The target is an eL8/eL30/eS12/Gadd45 domain-containing ribosomal protein from Bacillota. Its site spans helices, strands and loops, mixing hydrophobic patches with charged side chains and exposed backbone.

Target sequence: MSLDEIRNCNSKVIGTKQVKKAITKGLTKKVYIASDAEPHIINSLVETCKAHQTNYEMVEKMELLGSACGIDVGSATVALLYD

Starting antibody Fv: VH: EVQLVESGGGLVQPGGSLRLSCAASGFRFSYHDMNWVRQAPGKGLEWVGEILTEVAGGTTHYAESVKGRFTISRDDSKNSLYLQMNSLKTEDTAVYYCARLANIVNEDGFLYRVMDPWGQGTTVTVSS VL: DIVMTQTPLSLSVTPGQPASISCKSSQSLVNSHGRTFLNWVLQKPGQSPQRLIYEASNRFSGVPDRFSGSGSGTDFTLKISRVEAEDVGVYYCMQTYKGYTFGQGTKLEIK

Predicted structure:
Amino acid sequence: MSLDEIRNCNSKVIGTKQVKKAITKGLTKKVYIASDAEPHIINSLVETCKAHQTNYEMVEKMELLGSACGIDVGSATVALLYD
Amino acid sequence: EVQLVESGGGLVQPGGSLRLSCAASGFRFSYHDMNWVRQAPGKGLEWVGEILTEVAGGTTHYAESVKGRFTISRDDSKNSLYLQMNSLKTEDTAVYYCARLANIVNEDGFLYRVMDPWGQGTTVTVSS
Amino acid sequence: DIVMTQTPLSLSVTPGQPASISCKSSQSLVNSHGRTFLNWVLQKPGQSPQRLIYEASNRFSGVPDRFSGSGSGTDFTLKISRVEAEDVGVYYCMQTYKGYTFGQGTKLEIK
């Protein structure tokens, strides 16, 4: 699995609340969502992406998203913003 | 407590080789790109190179001044970063620091790249 | 490569007086979302470098509020409103936009 797209993006947003905000503003190129996040969080993010026709991709573990973002914890979601 | 400790510095003759180590603790080492930065006596900081995480392909990048002579590697199972220095020159004399690339998350959700922490440094002296 | 140029390279200040350090980059450090990839680092005498300011103007936890950063694009400034003895050291700007490049450093001394 390659998460190079996340790593190479200079404009990333994490956190469910902040990712939803970015989606609503039309700023997001792509959203990644961890499959091992809480189901409520996953459902909320997927609904928001669908409502705004935002491209998203599921990733197996929050650990992978955290690592790709260079933070010391797992992350439920990452939004890549348009450059 | 997040900590980086360099070791392996010493006196070496021009053309020689030396291997530096950096032991990490208190954080998930495998989540972070790692860097080497050096400081010649009485001079400023100079970036030497980086090694990315395995998730990002484990790719290395080097400053032009050391390319082809220095090799950065990591062993995530040992929380360790290494710098192999070959064909050493007198201008390589410096204190060598390892530094973690971390991202800070602010209330805006953006990731901010920072080098933090830095180790205490290990001294390499290249002299005939 | 992005070249970082600091001025002055040395600064001698009477305690309690302000200090100002300029940093200029050869390319803009601001992306299309208005984010600025400029940090300030302090190296106190005999110590390793330590973090000071991120994204041009944000102080790290534990940094006194007499330190302030400003600027955008290619021109950045670090100000100390009232210099204290503990502020002695070498100040570096550092870009993190494309690779990593340090300025030459500005040595701050007490007059």

Binder residues are marked HC (heavy chain) or LC (light chain), and unmarked residues belong to the target. Numbering is sequential along each chain. All structures and outcomes here are computed, not measured. Each round edits the template, the best design so far.

## Round 1

HC A56L gives a predicted gain and enters the template. In CDR-H2, alanine touches only Arg7, whereas leucine also reaches Leu3 and Ala68. The longer hydrophobic side chain probably covers a patch that alanine leaves open.

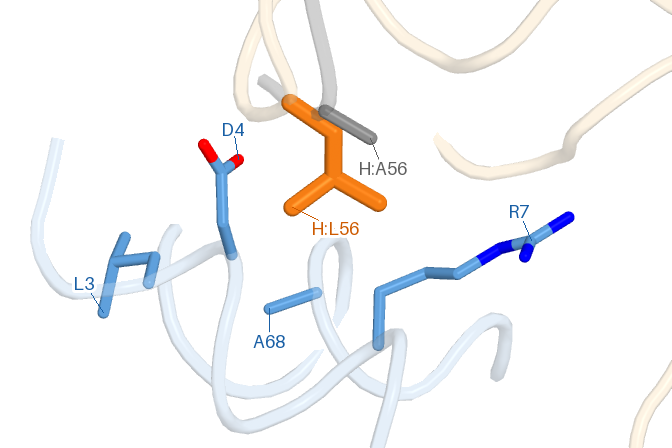
HC A56L, with the old side chain gray, the new one orange and target Leu3, Asp4, Arg7 and Ala68 blue. Dashes in these pictures mark polar contacts in a single prediction; only those that persist from model to model count as bonds in the text.

## Round 2

With HC T53N and LC T36S, the design ranks higher, and both edits stay. At HC 53, threonine only grazes Ser67, while asparagine hydrogen-bonds to its backbone. LC 36 has no stable contact either way, so the new bond is the likelier cause, though it is not tested alone.

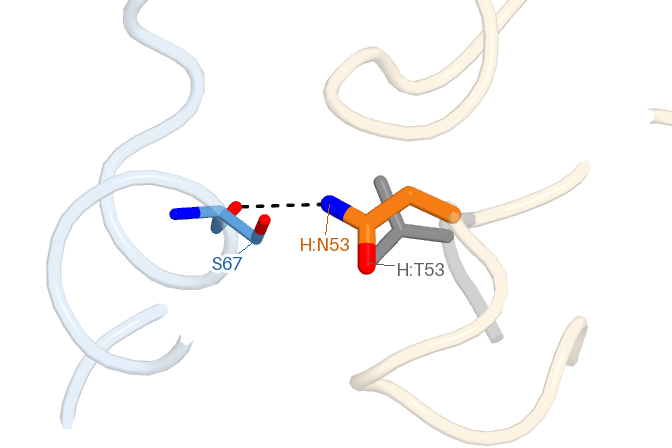
HC T53N beside Ser67.

## Round 3

HC D33N, L52E and R113W are computed to be unfavorable and are dropped. The salt bridge to Arg7 moves from HC 33 to HC 52. Tryptophan at HC 113 loses the arginine's hydrogen bonds to Asn10 and the Arg7 backbone and makes little contact in return, which may contribute to the loss.

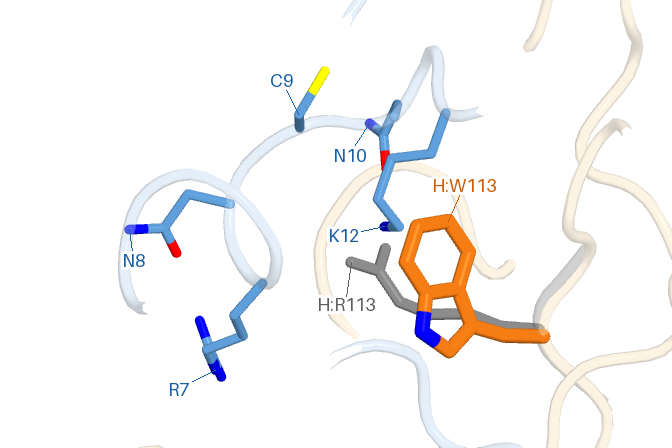
HC R113W near Arg7, Asn10 and Lys12.

## Round 4

HC V105L with LC N31T ranks about level, so the template stands. Leucine rests against Ile14 just as valine does. At LC 31, threonine trades hydrogen bonds to Ser11 and the Asn10 backbone for packing against Asn10, an exchange apparently tolerated in this pairing.

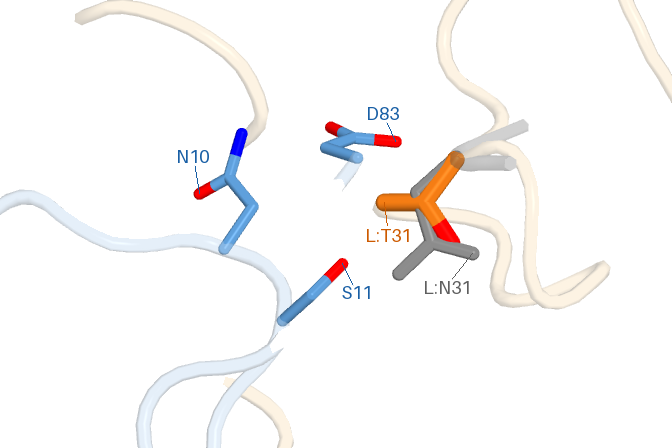
LC N31T with Asn10, Ser11 and Asp83.

## Round 5

The HC V105I variant is predicted to bind more tightly and becomes the template. This CDR-H3 residue keeps Ile14 and adds Ile71, which HC His32 now also touches. Leucine makes no such addition in round 4, suggesting that branching matters as well as size.

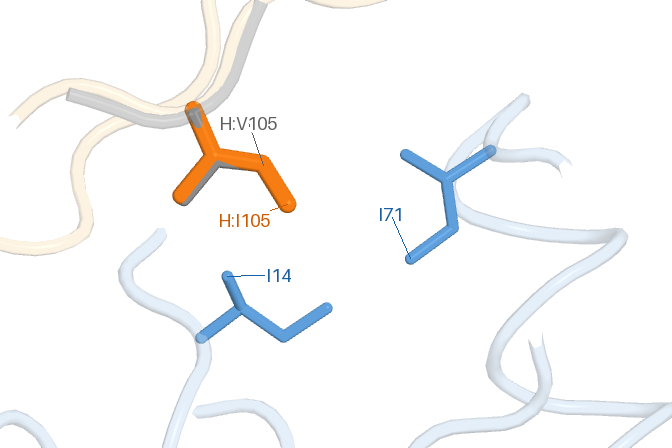
HC V105I with Ile14 and Ile71.

## Round 6

HC Y31F is computed to be neutral and is not kept. The CDR-H1 ring still lies against Glu63, Ser67, Asp72 and Val73 and adds Gly66, while HC Arg28 gains a salt bridge to Glu63. The hydroxyl appears dispensable.

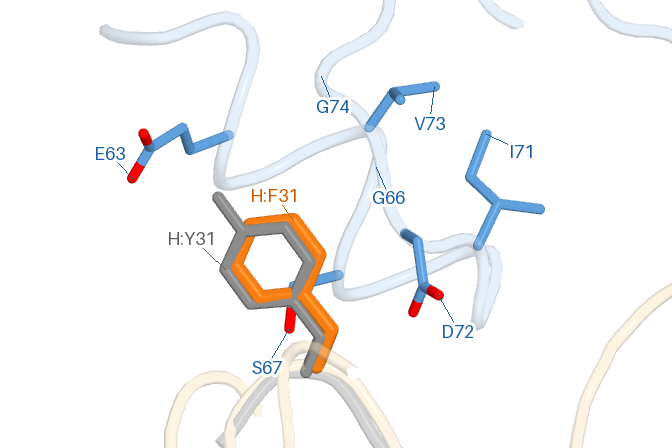
HC Y31F among Glu63, Gly66, Ser67, Asp72 and Val73.

## Round 7

HC I104V brings no clear predicted change, and the template stays. Neither side chain engages the target steadily. Neighboring HC Ile105 loses touch with Ile71 at no evident cost, a caution against crediting that contact alone for round 5.

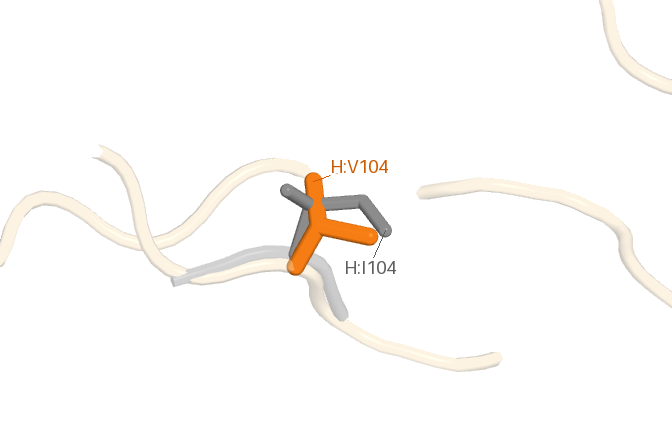
HC I104V, with no target residue near enough to draw.

## Round 8

HC N53S, A102Q and R113Y rank far lower and are rejected. In the template, HC Asn53 and HC Arg113 make hydrogen bonds to the target, and HC Ala102 skims Gly70. The edited antibody cannot be placed reliably, so there are no new contacts to explain the loss.

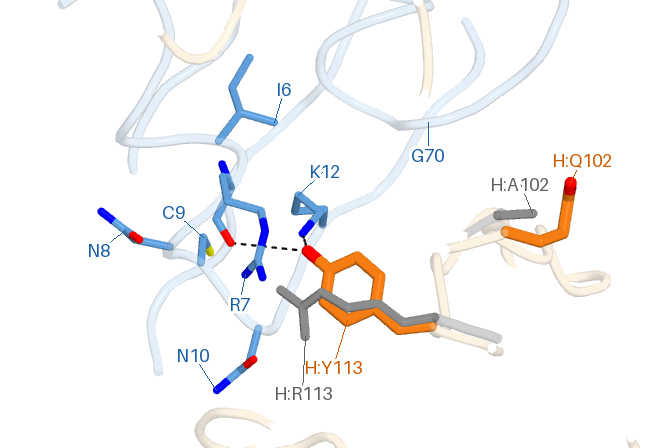
HC R113Y and A102Q with Arg7, Asn10, Lys12 and Gly70.

## Round 9

Combining HC F27M, Y31D and R100Q gives a predicted loss, and none is kept. Aspartate at HC 31 hydrogen-bonds to Ser67 but gives up the ring's broad packing and puts negative charge near Asp72. That seems the likeliest cost, since the other edited positions lose only glancing contact with Asp72.

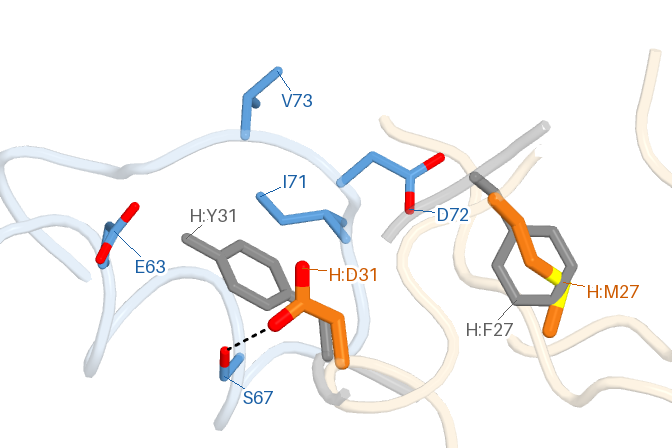
HC Y31D and F27M near Glu63, Ser67, Asp72 and Val73.

## Round 10

HC N103H is less likely to bind, by the model, so asparagine stays. Histidine hydrogen-bonds to the backbone of Cys69 and Gly70 and presses against both, but the main-chain bond between HC 103 and Gly70 disappears. The ring may be too bulky for that close backbone pairing.

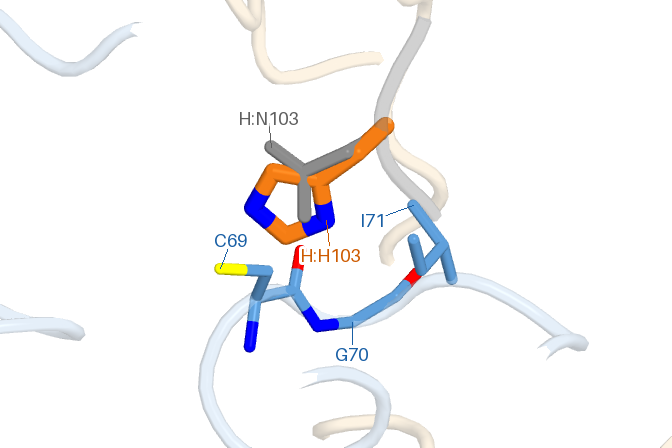
HC N103H beside Cys69, Gly70 and Ile71.

## Round 11

HC Y31F, HC N106L and LC T96V are together computed to be favorable and are carried forward. The ring at HC 31 keeps most of its packing, and neither other new side chain has a lasting contact. HC Arg28 gains a salt bridge to Glu63 and HC Asn53 a further hydrogen bond to Ser67, while HC Glu107 and HC Phe110 lose contacts. Since HC Y31F alone is neutral, the contacts leave this gain unexplained.

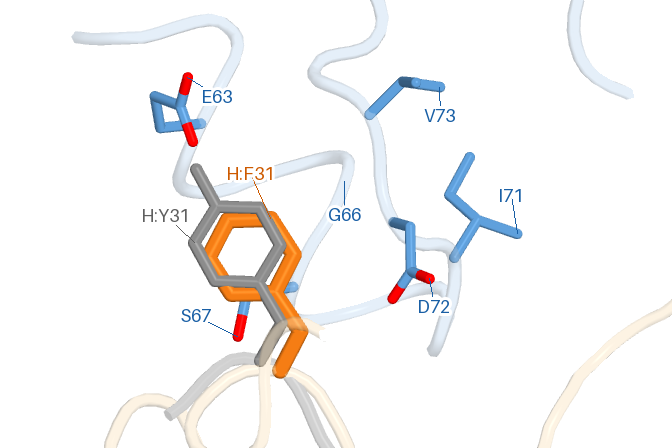
HC Y31F with Glu63, Ser67, Asp72 and Val73.

## Round 12

HC E54K, HC R113P and LC R35Q rank higher and join the template. Proline gives up a hydrogen bond to Asn10 but removes a positive charge near Lys12, plausibly easing repulsion. HC Phe110 regains Val13 and Leu81, and LC Asn31 bonds to the Asn10 backbone. The other edited residues make little or no contact, but their share cannot be separated.

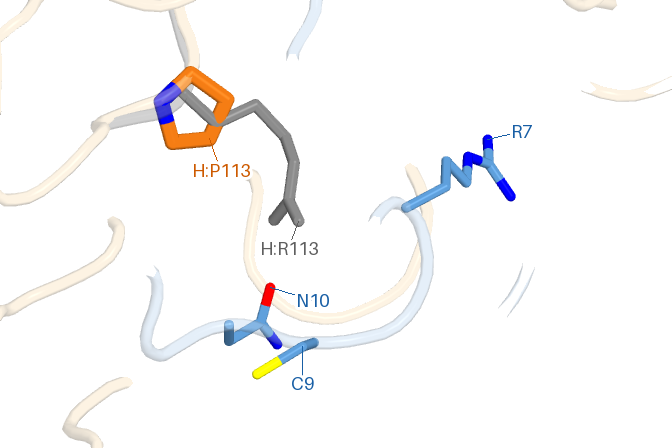
HC R113P near Arg7, Cys9 and Asn10.

## Round 13

HC L111D produces a large predicted loss and is discarded. This CDR-H3 leucine lies against Lys12, Ile14 and Cys69. Aspartate keeps the backbone bond to Lys12 and even forms a salt bridge with it, but loses Cys69. Stripping water from a carboxylate beside Ile14 probably costs more than the ion pair returns.

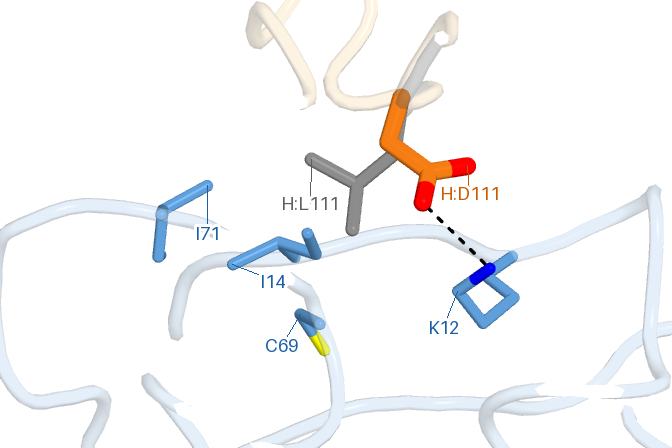
HC L111D with Lys12, Ile14, Cys69 and Ile71.

## Round 14

With HC F27R, HC E107Q and LC N31H, the design is predicted to bind much more weakly, and the template holds. Both HC positions have marginal contact at most. Histidine at LC 31 bonds to Ser11 and Asp83, but the Asn10 backbone bond goes, as do the bonds from LC Ser32 to Asp83. A disturbed CDR-L1 network may be responsible.

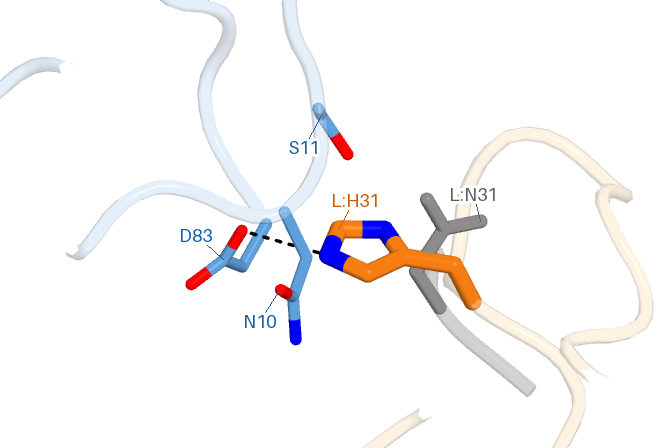
LC N31H with Asn10, Ser11 and Asp83.

## Round 15

HC L56R is computed to be strongly unfavorable, so leucine remains. Arginine gains a hydrogen bond to the Ala68 backbone but leaves Leu3, and Arg7 loses its salt bridges to HC Asp33 and HC Glu50. Positive charge beside Arg7 probably upsets that pairing while uncovering the hydrophobic patch.

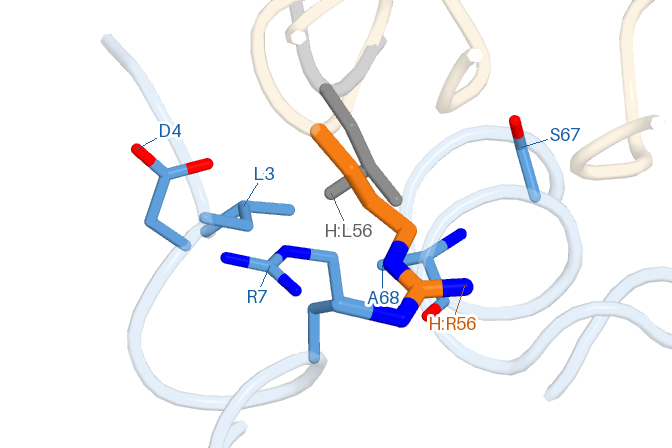
HC L56R near Leu3, Arg7 and Ala68.

## Round 16

HC S30Q, HC R100Y and LC F37N rank lower and are set aside. At LC 37, a hydrogen bond replaces ring packing against Asn10. The HC positions lose faint contacts, and HC Phe31 loses Gly66 and Asp72. Reduced aromatic packing on either chain could account for the result.

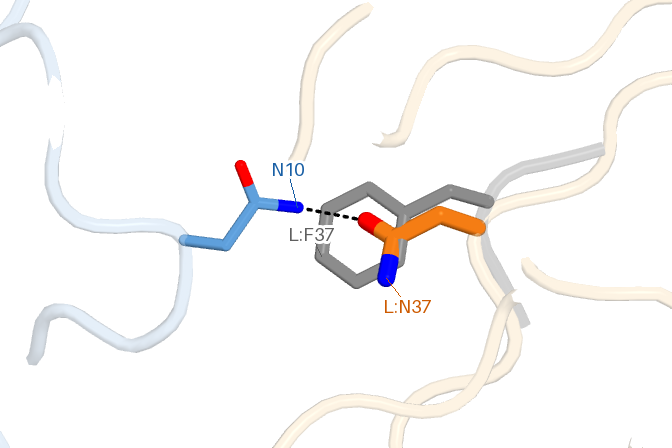
LC F37N beside Asn10.

## Round 17

HC V55L, HC N103Y and LC N31Q make binding far less likely, by the model, and are not kept. Leucine adds contact with Leu3 and Leu64, but tyrosine loses the hydrogen bonds to Cys69 and Gly70, and glutamine those to Asn10 and Ser11. The extra packing apparently cannot make up for these polar anchors.

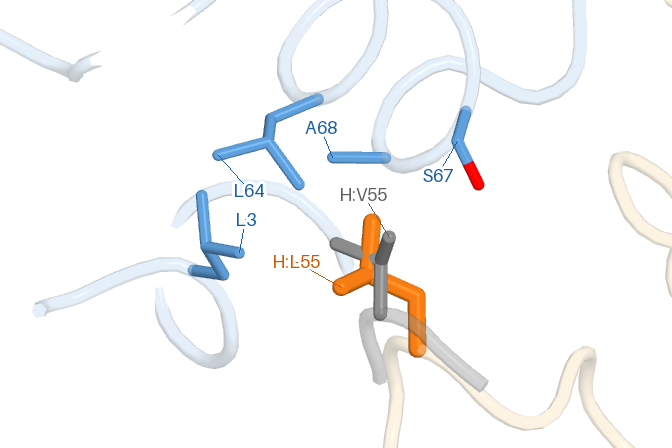
HC V55L with Leu3, Leu64, Ser67 and Ala68.

## Round 18

HC L52F with HC N53T ranks about the same, leaving the template unchanged. Phenylalanine lies against Arg7 as leucine does, while threonine loses the hydrogen bonds to Ser67. New bonds from the HC Ser30 backbone to Ser67 and from LC Tyr100 to Arg7 may compensate.

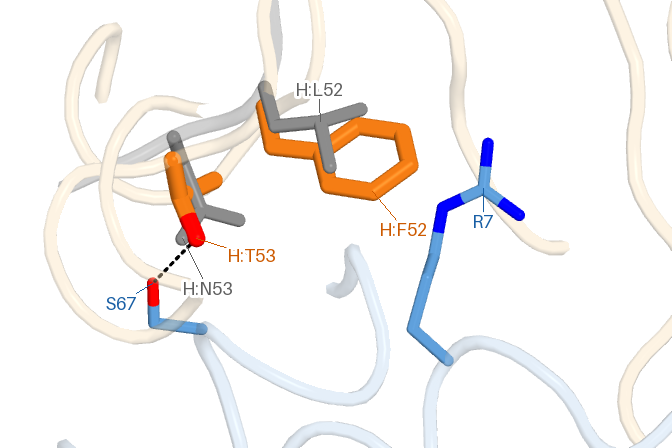
HC N53T and L52F with Arg7 and Ser67.

## Final design

The best design is the template from round 12, which ranks far higher than the start and has a confidently predicted interface. It carries HC Y31F, T53N, E54K, A56L, V105I, N106L and R113P, plus LC R35Q, T36S and T96V.

Final sequence: VH: EVQLVESGGGLVQPGGSLRLSCAASGFRFSFHDMNWVRQAPGKGLEWVGEILNKVLGGTTHYAESVKGRFTISRDDSKNSLYLQMNSLKTEDTAVYYCARLANIILEDGFLYPVMDPWGQGTTVTVSS VL: DIVMTQTPLSLSVTPGQPASISCKSSQSLVNSHGQSFLNWVLQKPGQSPQRLIYEASNRFSGVPDRFSGSGSGTDFTLKISRVEAEDVGVYYCMQVYKGYTFGQGTKLEIK

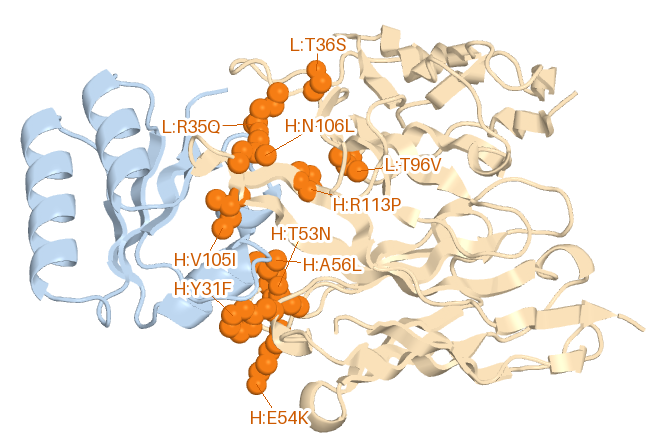
The final complex, with the target pale blue, the binder pale orange and changed side chains as orange spheres.

## What the target wants

The predictions favor hydrophobic side chains at HC 56, 105 and 111, each supported by a single edit: leucine against Leu3 and Ala68, isoleucine against Ile14 and Ile71, and leucine against Lys12, Ile14 and Cys69, respectively. Either tyrosine or phenylalanine suits HC 31.

Around this packing they favor compact polar residues, most clearly HC Asn103 on the backbone of Cys69 and Gly70. With less certainty, they support LC Asn31 at Asn10 and Ser11, HC Asn53 at Ser67, and acidic HC Asp33 and HC Glu50 facing Arg7.

They disfavor arginine at HC 56, aspartate at HC 111 and rings at HC 103. Combined edits also caution against aspartate at HC 31, aromatics at HC 113 and larger residues at LC 31. On this surface, a new hydrogen bond or salt bridge is seldom predicted to repay the loss of hydrophobic packing or backbone pairing.